The target is acidic phospholipase A2 2 from Tropidechis carinatus.

Target sequence: NLYQFGNMIQCANHGRRPTRHYMDYGCYCGKGGSGTPVDELDRCCQTHDDCYGEAEKLPACNYMMSGPYYNTYSYECNDGELTCKDNNDECKAFICNCDRTAAICFARAPYNDANWNIDTKTRC

Starting minibinder sequence: SKKEEVLEEVREYISDYVRDYLEERGDNEFSEKEIEAMIDFMANTVLEQNWGKKGEDFTIEMVKEDDVLVDFFLELAKSKKEEKKRQ

All structures and binding outcomes here are computed predictions, not laboratory measurements.

The first step makes D67P in the starting design, which serves as the initial baseline, and binding to the target probably deteriorates sharply. Binder D67, in helix 4, has no stable contact with the target, yet with proline there the binder can no longer be placed reliably. Proline lacks a backbone amide hydrogen and restricts the chain's geometry, so it may disturb the helix that carries several interface residues. The baseline keeps D67.

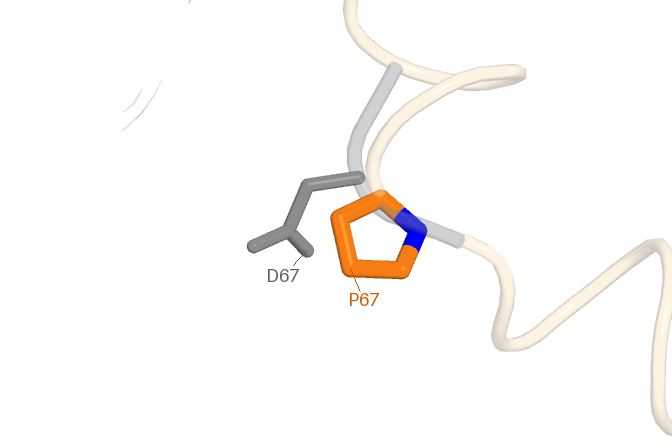
The site of D67P, with the old side chain in gray and the new one in orange; target residues, blue in close-ups, are too distant to be drawn here. Each close-up shows one of several predicted models, with close polar atoms joined by dashes; the text goes by what most predictions agree on, which may be fewer bonds.

The next step is D71W, also in helix 4, and its predicted effect is favorable for binding. The aspartate lies against target R20 and hydrogen-bonds to its backbone. Tryptophan gives up that bond but still touches R20, and it reaches target L2, F5, G6, I9, T19 and M23. This patch is largely nonpolar, so covering it with a broad aromatic ring plausibly accounts for the gain. Nearby, binder D67 gains a hydrogen bond to the backbone of target T19, and binder L74 meets target M23. D71W enters the baseline.

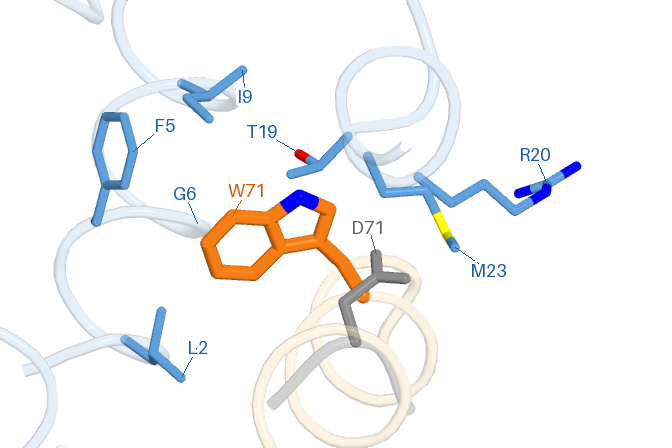
D71W among target L2, F5, G6, I9, T19, R20 and M23.

If the binder then undergoes F41M/T45L in helix 2, its complex with the target is expected to form far less readily. In the baseline, binder F41 rests on target M65 and Y70, and binder T45 on target Y3. The double mutant has no dependable modelled placement, so there are no new contacts to compare, and this step alone cannot divide the loss between the mutations. Neither is kept.

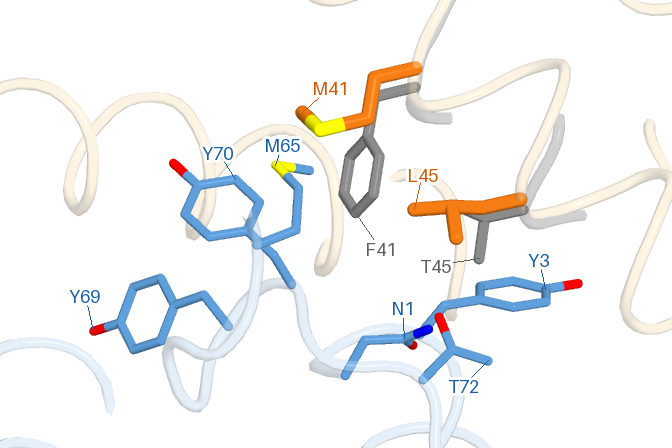
F41M/T45L with target N1, Y3, M65, Y69, Y70 and T72.

With E83F, toward the end of helix 4, the binder is likely on par with the baseline. The glutamate hydrogen-bonds to target Y70, whereas phenylalanine finds no lasting partner. Binder F41, W71 and L76 also lose touch with target M65, M23 and Y70, respectively. The unchanged outcome suggests that neither the glutamate's bond nor these contacts are decisive. E83 stays.

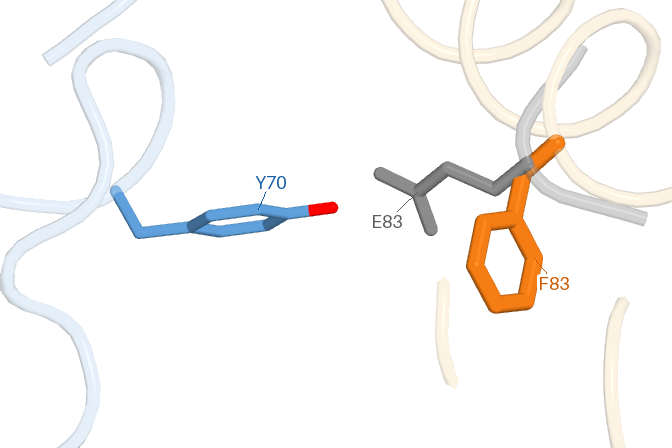
E83F beside target Y70.

For the F72M variant, the computed verdict is slightly detrimental. Both side chains reach from helix 4 to target L2 and Y3, but a flexible methionine may fit them less snugly than a flat, rigid ring. Binder S79 and E82 gain contact with target K31. The packing lost elsewhere is the same as with the neutral E83F, so it is an unlikely explanation. The baseline retains F72.

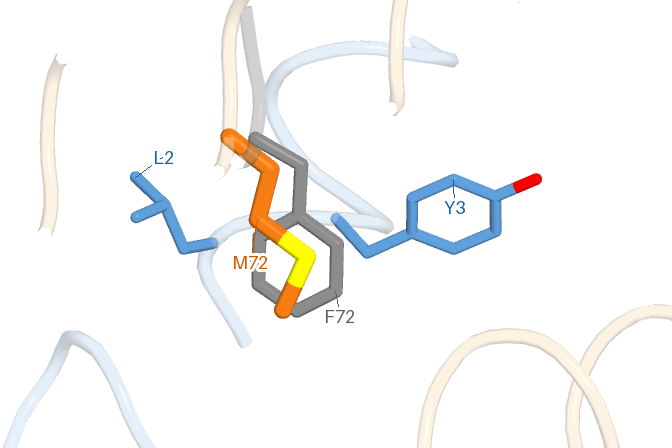
F72M against target L2 and Y3.

S79D, within the binding face of helix 4, is predicted to have a neutral influence on binding. Like the serine, the aspartate touches target Y69, and it adds a salt bridge to target K31. Binder F41, W71 and L76 shed the same contacts as in the previous step. A new charge pair need not help, perhaps because its attraction only repays the cost of taking water away from both charges. The mutation is not carried forward.

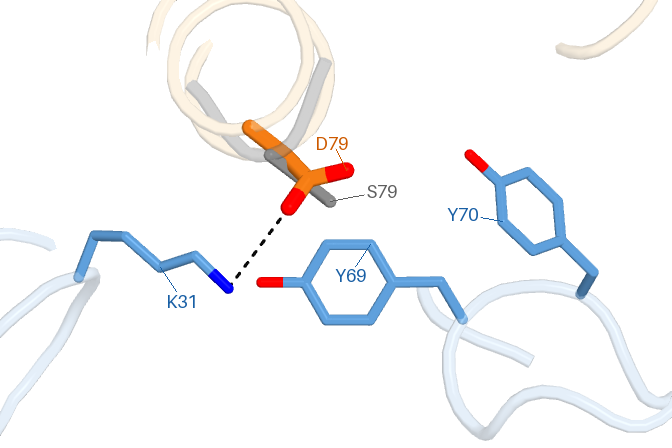
S79D with target K31, Y69 and Y70.

For the N50V variant, binding probably weakens a great deal. Binder N50, in helix 2, hydrogen-bonds to target Y3; valine has no polar side-chain group to do so and makes no persistent contact. Binder D67 also loses its bond to the backbone of target T19, and binder K78 comes near the similarly charged target K31. The size of the loss suggests that the asparagine's bond helps position the wider interface. N50 remains.

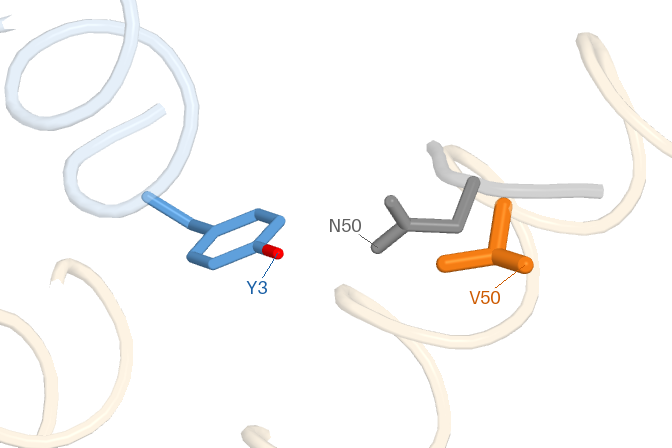
N50V next to target Y3.

The following step takes F41M by itself, and the modelled effect is strongly unfavorable. Methionine keeps contact with target Y70 but exchanges target M65 for N1. The binder settles differently: its A37 and M38 now meet target M65, while its T45 leaves target Y3 and its Q49 leaves target Q4. The phenyl ring therefore appears to hold helix 2 in register. Losing it could be enough to explain the F41M/T45L result, although T45L alone is untested. The baseline is unchanged.

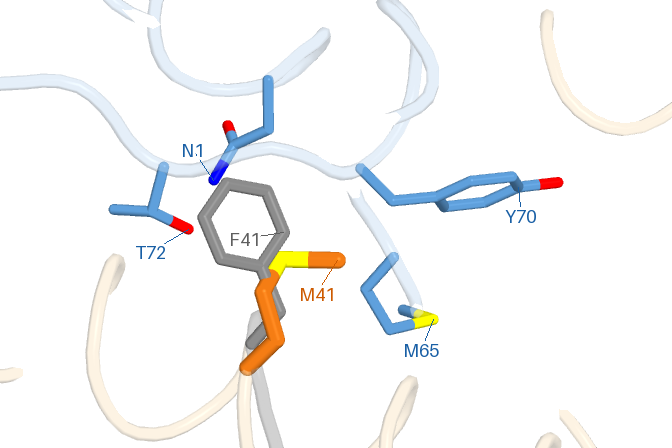
F41M, with the old binder laid onto the new pose, near target N1, M65, Y70 and T72.

If the binder takes on E75Y in helix 4, the complex is predicted to form less readily. The glutamate lies against target L2 and M23. Tyrosine keeps both, reaches target G30 and hydrogen-bonds to its backbone. Elsewhere, binder K78 gains a salt bridge to target D24, while binder V68 parts from target Q10. These contacts, mostly gains, do not explain the decline. The tyrosine is set aside.

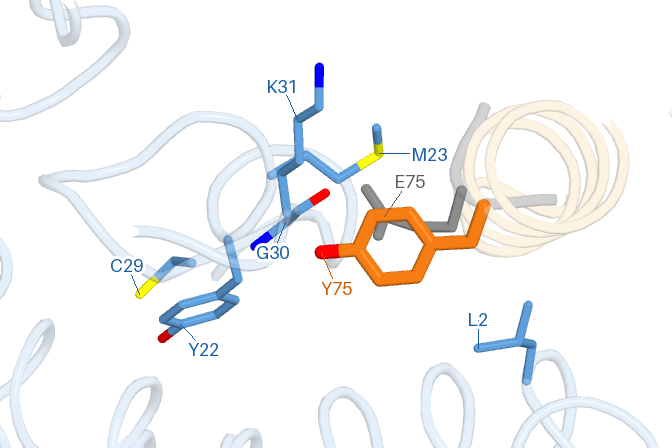
E75Y with target L2, Y22, M23, C29, G30 and K31.

E75M, at the same position, likely gives a better binder than the baseline. Methionine also touches target L2, M23 and G30, though without the tyrosine's hydrogen bond, and binder D67 adds a bond to target T19. Removing a charge from beside nonpolar side chains may help, but tyrosine removes it too. A reasonable inference is that this site suits a slim, flexible hydrophobic chain better than either a carboxylate or a bulky ring. E75M joins D71W in the baseline.

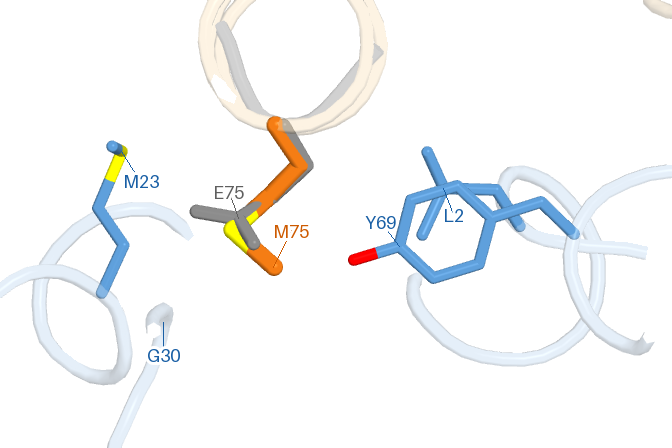
E75M with target L2, M23, G30 and Y69.

The computed verdict on F41Y/V70D is detrimental. In helix 2, binder Y41 stays on target Y70 and hydrogen-bonds to the backbone of target Y69, but lacks the phenylalanine's contact with target M65. In helix 4, binder D70 touches target R20 as the valine does and adds a salt bridge, while binder D67 loses its own bridge to that arginine. Each mutation thus seems to trade one interaction for another, and either could be responsible. Both are dropped.

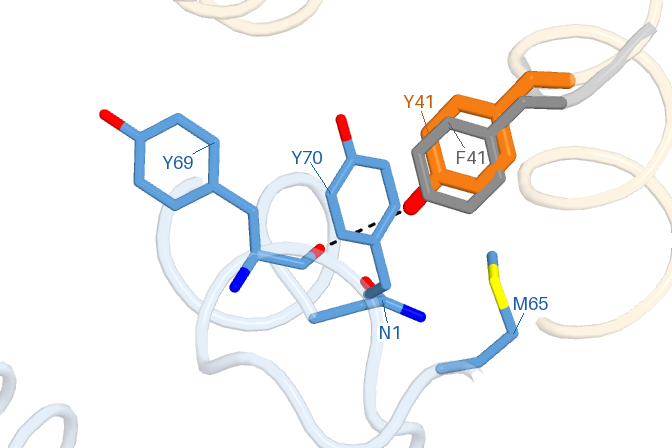
F41Y with target N1, M65, Y69 and Y70.

W71F, within the binding region, has a neutral influence on predicted binding. The smaller ring no longer reaches target L2 or R20 but still covers F5, G6, I9, T19 and M23. That shared patch is probably the main source of the advantage over aspartate, with little owed to the extra bulk of tryptophan. The baseline keeps W71.

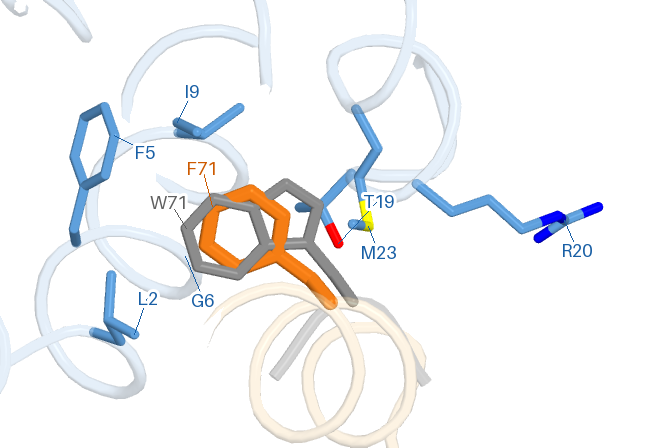
W71F among target L2, F5, G6, I9, T19, R20 and M23.

For the Q49L variant, binding probably persists unchanged. From helix 2, the glutamine contacts target Y3 and Q4 and hydrogen-bonds to Q4. Leucine preserves the packing without the bond, and binder D66 loses its packing against target Y3. Unlike the bond made by neighboring binder N50, the glutamine's appears dispensable. Q49L is not adopted.

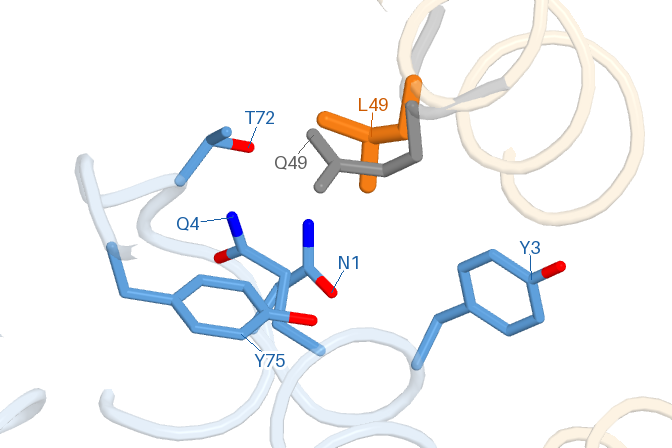
Q49L with target N1, Y3, Q4, T72 and Y75.

The next step is Q49D/S79V, and its predicted effect is slightly favorable. Binder D49 stays against target Y3, leaves target Q4 and hydrogen-bonds to Y75 on a target strand, as binder K53 now does too. Binder V79 touches target Y69, as the serine does, but offers the ring a more nonpolar surface. Binder L76 also gains contact with target L2, and binder K78 bonds to the backbone of target M23. Either mutation may supply the small gain, and both pass into the baseline.

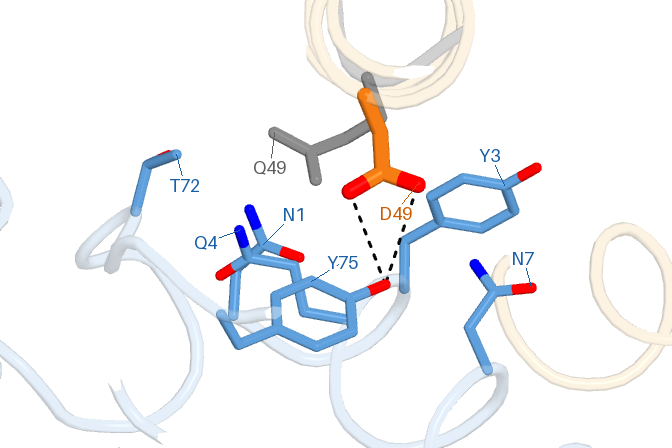
Q49D with target N1, Y3, Q4, N7, T72 and Y75.

If this baseline undergoes W71F/E83K, both in helix 4, the complex is expected to form about as readily. Phenylalanine again covers target F5, G6, I9, T19 and M23, but lacks the tryptophan's contact with target Y22 and its hydrogen bond to the backbone of target L2. Binder K83 only grazes target Y70, where the glutamate both packs and hydrogen-bonds. The result agrees with the tolerance seen earlier at each position. Neither mutation is retained.

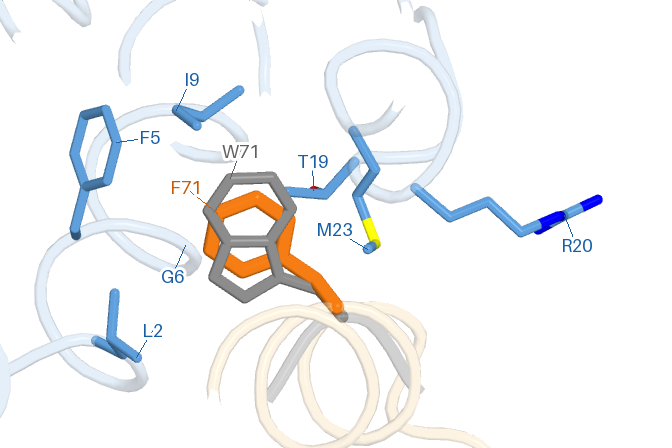
W71F, from the W71F/E83K pair, with target L2, F5, G6, I9, T19, R20 and M23.

V46Y in helix 2 likely makes a poorer binder than the baseline. Both side chains touch target Y3, so the larger one gains no new partner. Meanwhile, binder D49 loses its hydrogen bond to target Y75, and binder K78 its bond to the backbone of target M23. Target Y3 is already closely surrounded by binder residues, and an added ring may nudge the interface out of alignment. V46 stays.

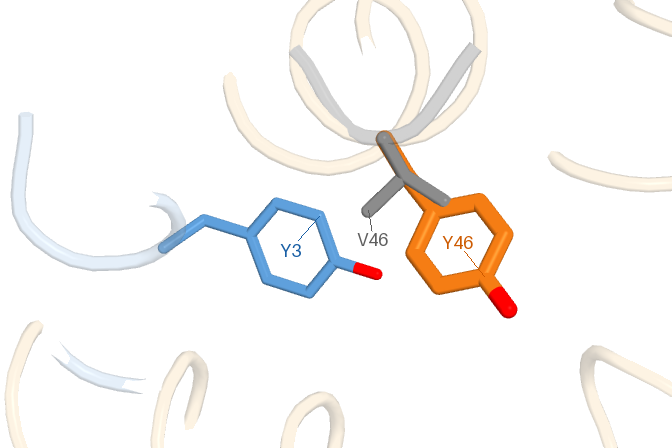
V46Y beside target Y3.

For D66V/F72W, the computed verdict is severely detrimental. Binder D66, in the loop before helix 4, hydrogen-bonds to target Y3, whereas valine holds no regular contact. Binder W72 touches target L2 and Y3, as the phenylalanine does. Contacts shift elsewhere too: binder D67 exchanges its salt bridge with target R20 for a bond to target Q10, and binder W71 loses its bond to the backbone of target L2. The missing bond to Y3 recalls N50V, but crowding by the tryptophan could also contribute, and the two effects cannot be separated. The baseline stands.

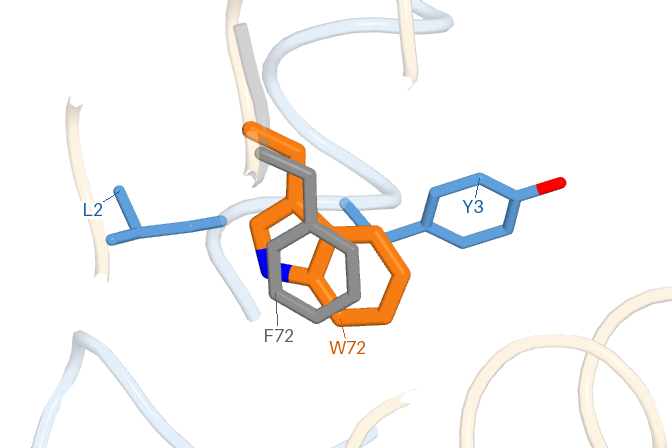
F72W against target L2 and Y3.

The best design overall carries Q49D/D71W/E75M/S79V. It is predicted to bind far better than the starting design, and its interface is modelled with confidence.

Final sequence: SKKEEVLEEVREYISDYVRDYLEERGDNEFSEKEIEAMIDFMANTVLEDNWGKKGEDFTIEMVKEDDVLVWFFLMLAKVKKEEKKRQ

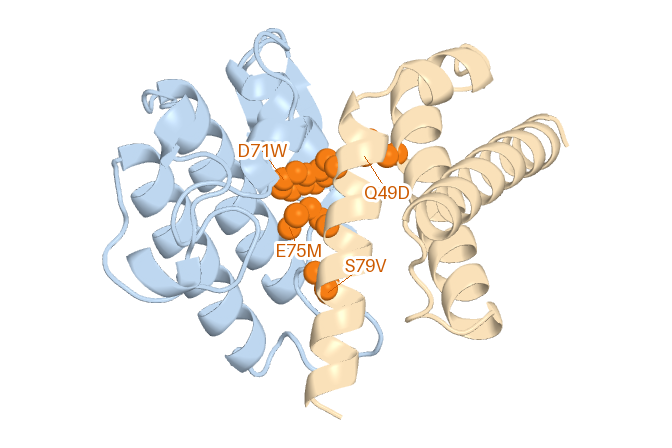
The whole final complex, with the target in pale blue, the binder in pale orange and the side chains that differ from the start as orange spheres.

Against this target, the predictions favor a binder whose helix 4 covers the largely nonpolar surface of target L2, F5, G6, I9 and M23. That calls for an aromatic ring at binder position 71, where tryptophan and phenylalanine do about equally well, and for methionine over glutamate or tyrosine at 75. At binder position 72, phenylalanine has a slight edge over methionine.

They also favor a close fit around target Y3, with hydrogen bonds from binder N50 and, less certainly, D66, and a compact valine at binder position 46. Phenylalanine at binder position 41 appears to anchor helix 2 on target M65 and Y70. Binder positions 49, 79 and 83 are more forgiving, with a small predicted benefit from D49 and V79 together.

The mutations to avoid in the binder are proline at 67, methionine at 41, valine at 50 and tyrosine at 46 or 75, along with the pairs F41Y/V70D and D66V/F72W. An extra hydrogen bond or salt bridge does not by itself mean better predicted binding; the clearest gains come from replacing acidic side chains with suitably shaped hydrophobic ones where they face the target's nonpolar surface.